# Substitutions in a helical minibinder against a DUF1643 domain-containing protein

The binder covered a surface of loops and short stretches of strand near the N-terminus of a DUF1643 domain-containing protein from the Terrabacteria group. This surface combined acidic side chains with exposed tyrosine and proline rings. All structures were computed rather than measured, and each change in binding reflects how a predictive model rated the variant's interface.

Target sequence: MLCETLPRLEADEYPGGLWYYEPHTYQPYRYVLGRVGRRPLVCIGINPSTAQPGALDPTLKSVERLANANGFDSWIMFNVYPQRATNPNDMDKTPDRALCDENLRWLQAVLAQTEPTMWAAWGTLIEKRDYLPGLMREMVALTREKNIPWVTFGPRSKKGHPHHPLYLRKDSTPEPFDVEKYLNTCFE

Starting binder, 63 residues: MTEKEILNINLYNALYRKSRSEAEKEAITALKERLDANKAASMETITESFALLEAAILEERRR

Predicted starting complex, target first:
Amino acid sequence: MLCETLPRLEADEYPGGLWYYEPHTYQPYRYVLGRVGRRPLVCIGINPSTAQPGALDPTLKSVERLANANGFDSWIMFNVYPQRATNPNDMDKTPDRALCDENLRWLQAVLAQTEPTMWAAWGTLIEKRDYLPGLMREMVALTREKNIPWVTFGPRSKKGHPHHPLYLRKDSTPEPFDVEKYLNTCFE
Amino acid sequence: MTEKEILNINLYNALYRKSRSEAEKEAITALKERLDANKAASMETITESFALLEAAILEERRR
């Protein structure tokens, strides 16, 4: 059962226009980065790197390009774990539960305030830390409660993991993603 | 990013979010770029520069 006292998803003006950006300052973590719209493509990666309003990294440039090309009116980037780290080896070895809980609260806010389509984009890095699959399961559970659709872009890894946003063809289109089947076959 | 670059972008964004005109946005952006280019600037200089610009913006608005 979802808590009714969720944070309010509010846009602010930054270079390039209106953005969702939480927190509003550049911190060692990031929960929300995206553009304003009613029907966003909500991308779930592993963890954030350096992107901020007006300065997207290559991953988020790909997310923006694919969202625009496939008829979504906006996009929002989320991650399984909100710690900024460009090198995956720098990712915390044990999760900060307070960061994880706040990340889920922000995802709940996005799910409550928009009509999202989820894009599974965590790649094989979902195996980088033992705690990452559990965090991903918590995010999936929130979307299950609201019957929110999932998609992937591009081919699956050999183990069946969804493709990362980088190096996708420009003409890639979303494919329905049976996330429940994935959870039962890749993480049993 | 360095500590100074993080301070610079955070103060820049905070003031940019409060701006009301293109002239204010241009002045705020120019300061951010000048401070990024000035490797010798201290954390205190960065903080004081944005505070002075904010004061100047508020003074201009009162005219």

In the starting model, helix 1 of the binder ran from target Y26 at one end of the site to target D12 and E13 at the other. Binder M1 also touched Y26, and helix 2 reached E13. Each variant was compared with the parent sequence, meaning the best design up to that point. All substitutions were in the binder.

## 1. I9F

Binder I9, in helix 1, packed against the target loop residue Q52. Replacing it with phenylalanine was strongly disfavored by the calculation. The variant could not be placed reliably on the target, so its contacts were unknown. A rigid aromatic ring may have been harder to accommodate here than the compact isoleucine. I9 was retained.

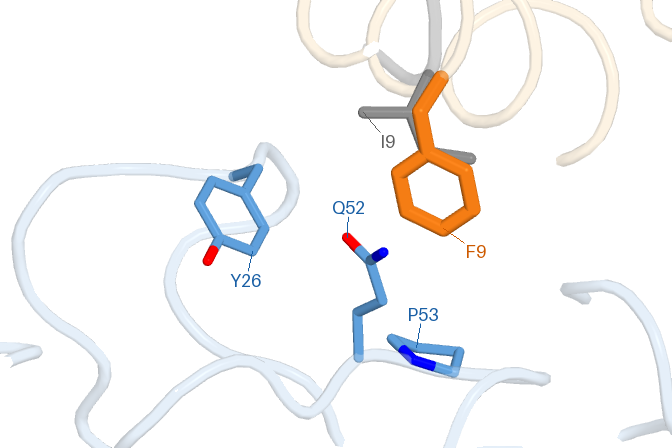
I9F near target Y26, Q52 and P53, with the old side chain in gray, the new one in orange and target residues in blue. Dashes in these pictures mark polar contacts in a single prediction; the description keeps to bonds found in a majority of the models.

## 2. N13A

N13, near the middle of helix 1, lay against target Y14. Alanine in its place was predicted to impair binding severely, and no dependable model of the complex emerged. Although alanine generally suits a helix, its methyl group probably reached too little of the tyrosine ring. The parent sequence was unchanged.

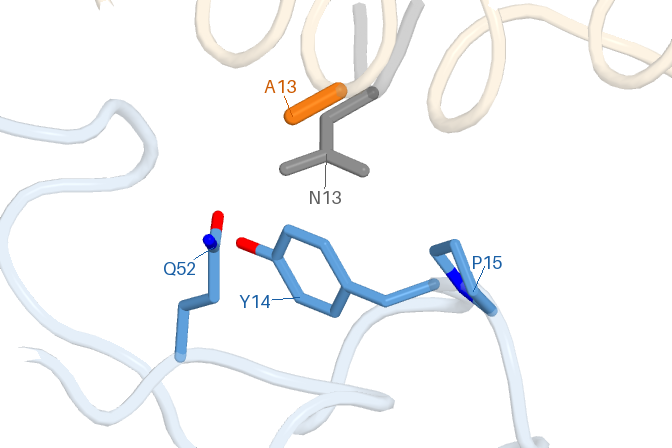
N13A with target Y14, P15 and Q52.

## 3. Y16V

The ring of binder Y16, in helix 1, covered the consecutive target residues E13, Y14 and P15. The calculation heavily disfavored valine at this position and left the binding mode uncertain. Valine is hydrophobic but short, and it presumably could not span this stretch as a broad, flat ring did. Y16 was kept.

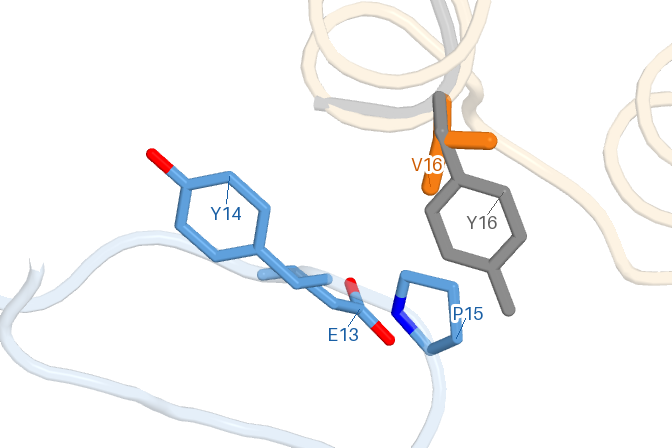
Y16V, superimposed on the parent pose, with target E13, Y14 and P15.

## 4. I9Y

This variant placed tyrosine where binder I9 touched target Q52. It was predicted to impair binding, though less than phenylalanine had, and the position of the binder was again unresolved. The hydroxyl may have suited the polar glutamine somewhat better, but both results suggested that an aromatic ring fitted poorly. The substitution was discarded.

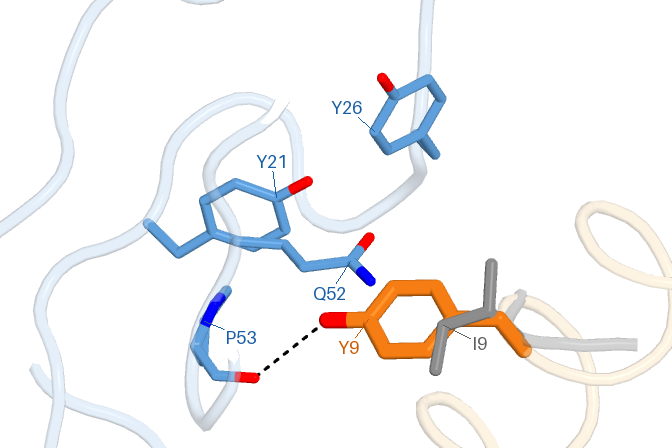
I9Y with target Y21, Y26, Q52 and P53.

## 5. Y16S

Serine replaced binder Y16, the residue lying across target E13, Y14 and P15. The substitution was disfavored by the calculation, and the modelled complex was too uncertain to interpret. A hydroxyl without the ring was apparently insufficient, although nothing in the models showed why serine cost less than valine. The parent sequence kept its tyrosine.

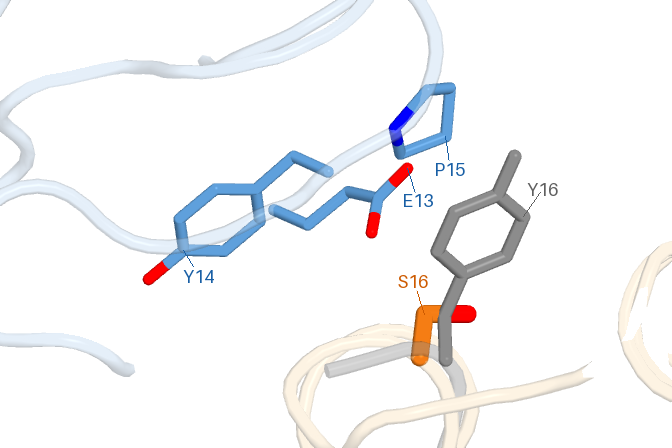
Y16S, superimposed on the parent pose, with target E13, Y14 and P15.

## 6. Y12R

Binder Y12, in helix 1, rested on target P15. With arginine there, predicted binding fell sharply, and no trustworthy arrangement of the two chains was found. Proline presents a nonpolar ring, which was probably a poor partner for a long, flexible, charged side chain. Arginine was not carried forward.

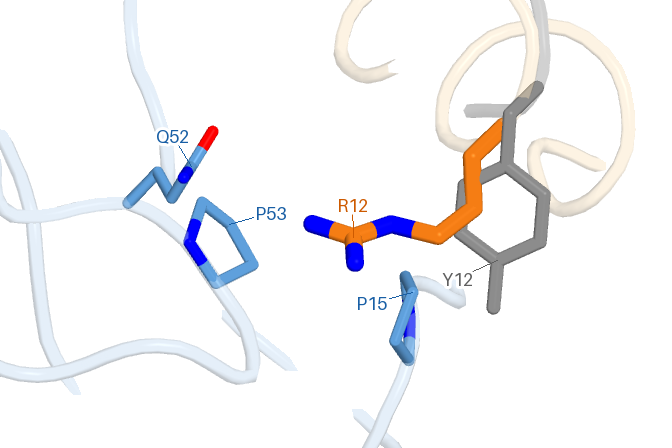
Y12R with target P15, Q52 and P53.

## 7. N10V

N10, in helix 1, packed against target T25 and Y26 and formed a hydrogen bond to the Y26 backbone. Its replacement by valine was strongly disfavored by the calculation, which gave no credible docking. Valine has no polar side-chain group, so loss of the hydrogen bond that held this end of the helix was a likely cause. N10 remained.

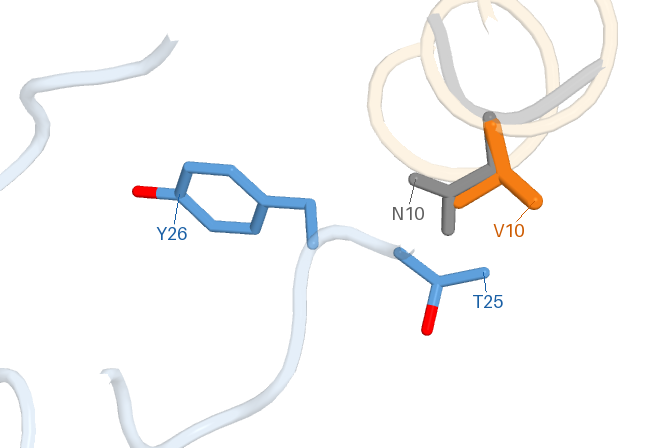
N10V, superimposed on the parent pose, with target T25 and Y26.

## 8. Y16D

Aspartate was introduced in place of binder Y16, which contacted target E13, Y14 and P15. A large impairment of binding was predicted, and the binder's placement was unreliable. Like valine and serine, aspartate lacked the ring, and its negative charge may also have been repelled by E13. The variant was set aside.

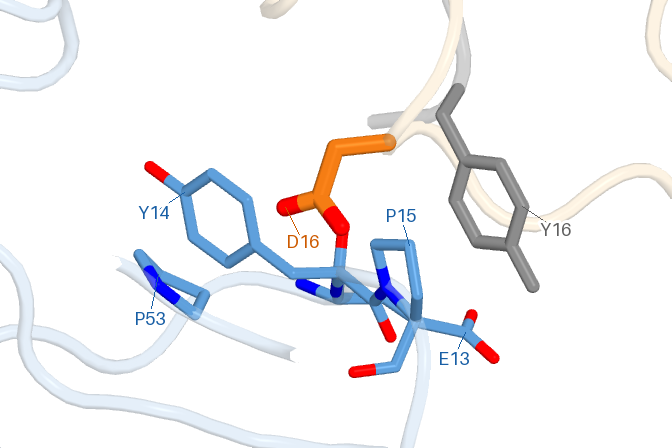
Y16D, superimposed on the parent pose, with target E13, Y14, P15 and P53.

## 9. K25R

Binder K25 extended from helix 2 to pack against target E13 and form a salt bridge with it. Arginine at this position was predicted to improve binding. R25 still packed against E13, but the salt bridge was absent from this model, as was the contact between binder I9 and target Q52. The contacts therefore did not explain the gain, although arginine's longer reach and broader charged group may have suited the glutamate. K25R entered the parent sequence.

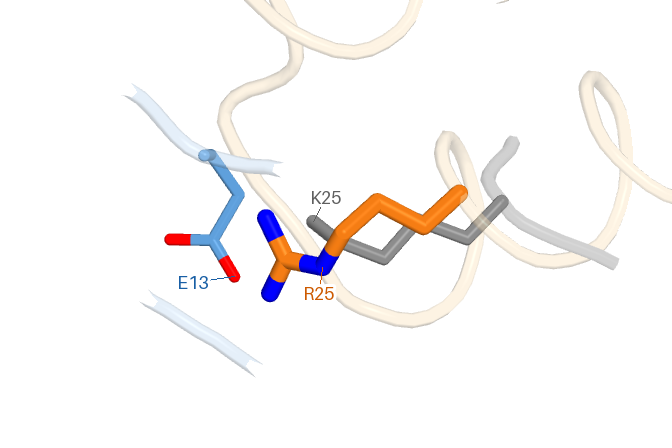
K25R with target E13.

## 10. Y12V

Valine replaced binder Y12, whose ring packed on target P15. The calculation favored the change. V12 only grazed P15, while elsewhere binder I9 regained its contact with target Q52 and binder R25 formed a salt bridge with target E13. A smaller nonpolar side chain may have let the binder settle more comfortably, which would also fit the result for the long, charged arginine. Y12V was carried forward with K25R.

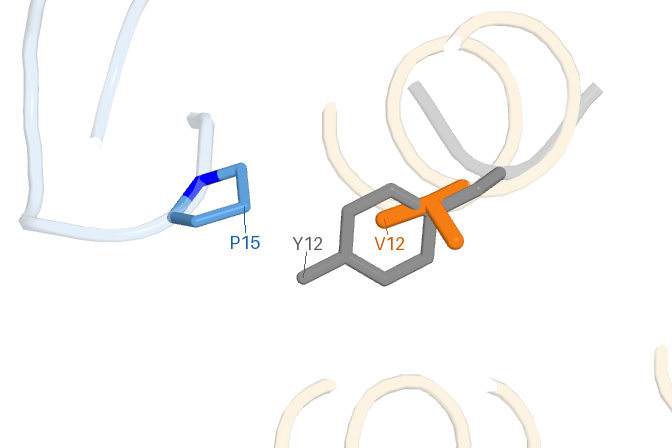
Y12V with target P15.

## 11. N13F

Binder N13, whose packing partner was target Y14, was changed to phenylalanine. This substitution was predicted to improve binding. F13 kept the Y14 contact and also reached target P15, Y21, Q52 and P53, while binder I9 lost touch with Q52. The ring appeared to fill a space lined largely by tyrosines and prolines, whose faces pack well against aromatic groups. Read alongside the alanine result, this suggested that the position rewarded bulk. N13F joined K25R and Y12V in the parent sequence.

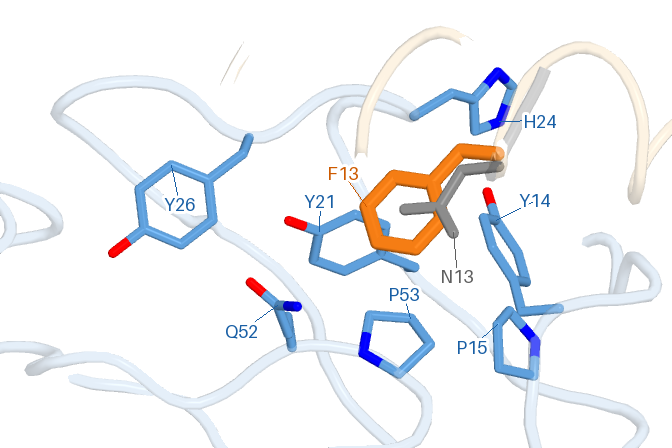
N13F with target Y14, P15, Y21, H24, Y26, Q52 and P53.

## 12. R17K

Binder R17, in helix 1, packed against target D12, Y14 and H24. It also formed a salt bridge with D12, a hydrogen bond to H24 and a backbone-to-backbone hydrogen bond with E13. Lysine in its place was strongly disfavored by the calculation.

K17 preserved the interactions with D12 and H24 but lost the Y14 packing and the backbone bond. Binder F13 also drew away from target Q52 and P53. Positive charge alone thus seemed insufficient, and the flat guanidinium group of arginine may have helped seat the helix against Y14. R17 was retained.

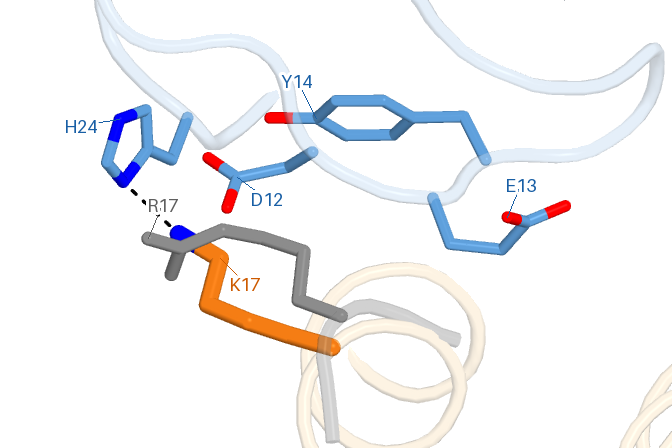
R17K with target D12, E13, Y14 and H24.

## 13. S19E

Binder S19, in the loop after helix 1, made only marginal contact with target E13. Glutamate there was predicted to impair binding greatly, and the model could not settle the binder's position. Repulsion from E13 was a plausible cause, though disruption of the binder's own loop could not be excluded. The serine was kept.

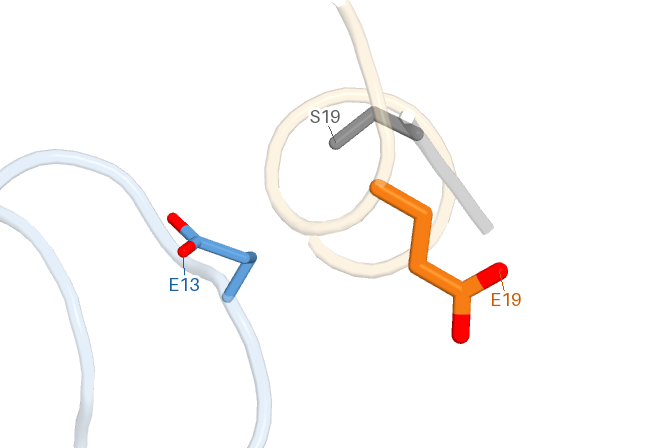
S19E, superimposed on the parent pose, with target E13.

## 14. N10W

Tryptophan replaced binder N10, which lay against target T25 and Y26 and was hydrogen-bonded to the Y26 backbone. The calculation weighed heavily against this variant and yielded no reliable complex. The bulky indole probably could not reproduce the geometry of the small amide. Together with valine, it suggested that hydrophobic surface was no substitute for the hydrogen bond. The parent sequence stood.

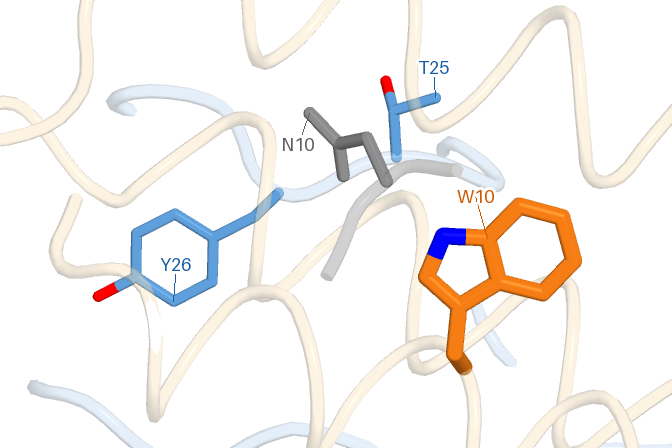
N10W, superimposed on the parent pose, with target T25 and Y26.

## 15. R25K

Binder R25, now packed against target E13 and salt-bridged to it, was returned to lysine. The reversion was predicted to impair binding. K25 made both the packing contact and the salt bridge, so the contacts did not account for the difference. The result nevertheless confirmed the computed preference for arginine, this time with V12 and F13 present in the binder. R25 stayed.

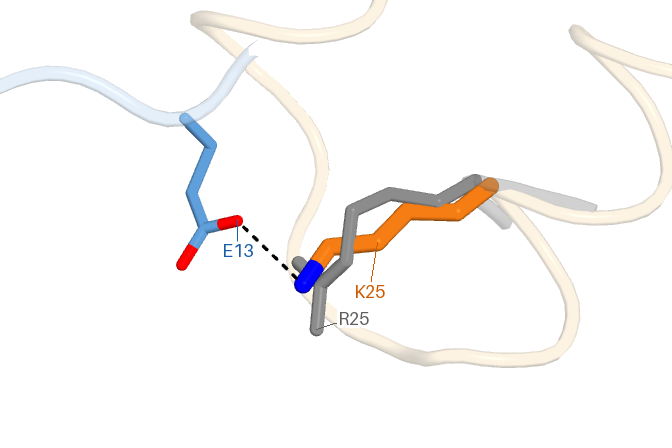
R25K with target E13.

## 16. R25H

Histidine was substituted for binder R25, the salt-bridge partner of target E13. This variant was disfavored by a wide margin in the calculation. H25 scarcely reached E13 and formed no salt bridge, and at the far end of the interface binder I6 lost its contact with target Y26. Histidine is shorter and mostly uncharged at neutral pH, so it probably could not hold helix 2 to the glutamate. It was not adopted.

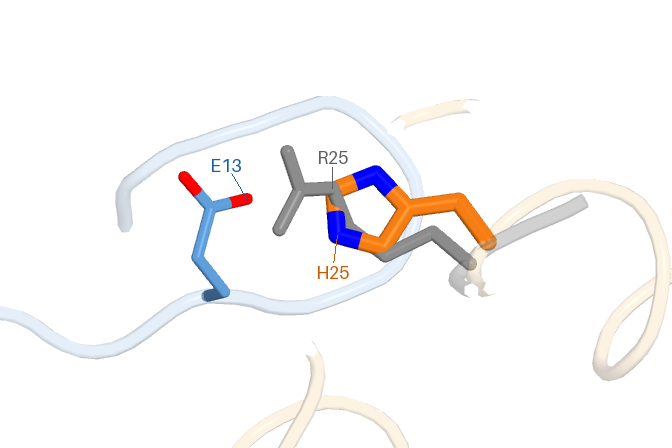
R25H with target E13.

## Final design

The best design carried K25R, Y12V and N13F. It was predicted to bind far better than the starting sequence, and its interface was modelled with confidence.

Final binder sequence: MTEKEILNINLVFALYRKSRSEAEREAITALKERLDANKAASMETITESFALLEAAILEERRR

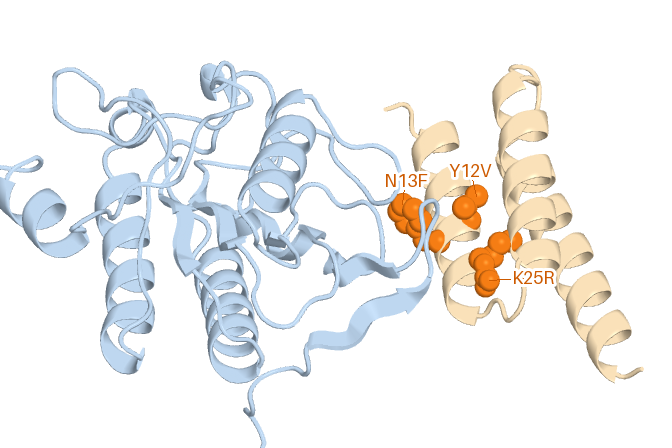
The final complex, with the target in pale blue, the binder in pale orange and the side chains that differ from the start as orange spheres.

## What the predictions favored on this target

At the center of the interface, the predictions favored aromatic rings: phenylalanine at binder position 13, among target Y14, P15, Y21, Q52 and P53, and tyrosine at position 16, across target E13, Y14 and P15. Beside them, binder position 12 did best with a small nonpolar valine against P15.

At the acidic end, arginine was preferred to lysine at binder position 17, facing target D12, Y14 and H24, and at position 25, facing E13. At the other end, the models favored asparagine at binder position 10, bonded to the target Y26 backbone. Binder M1 and I6 also packed on Y26 but were never varied.

The predictions argued against shrinking binder positions 13 and 16, placing aromatic rings at 9, or replacing N10 with a hydrophobic residue. They also disfavored arginine at 12, histidine at 25, and acidic side chains at 16 or 19, close to target E13.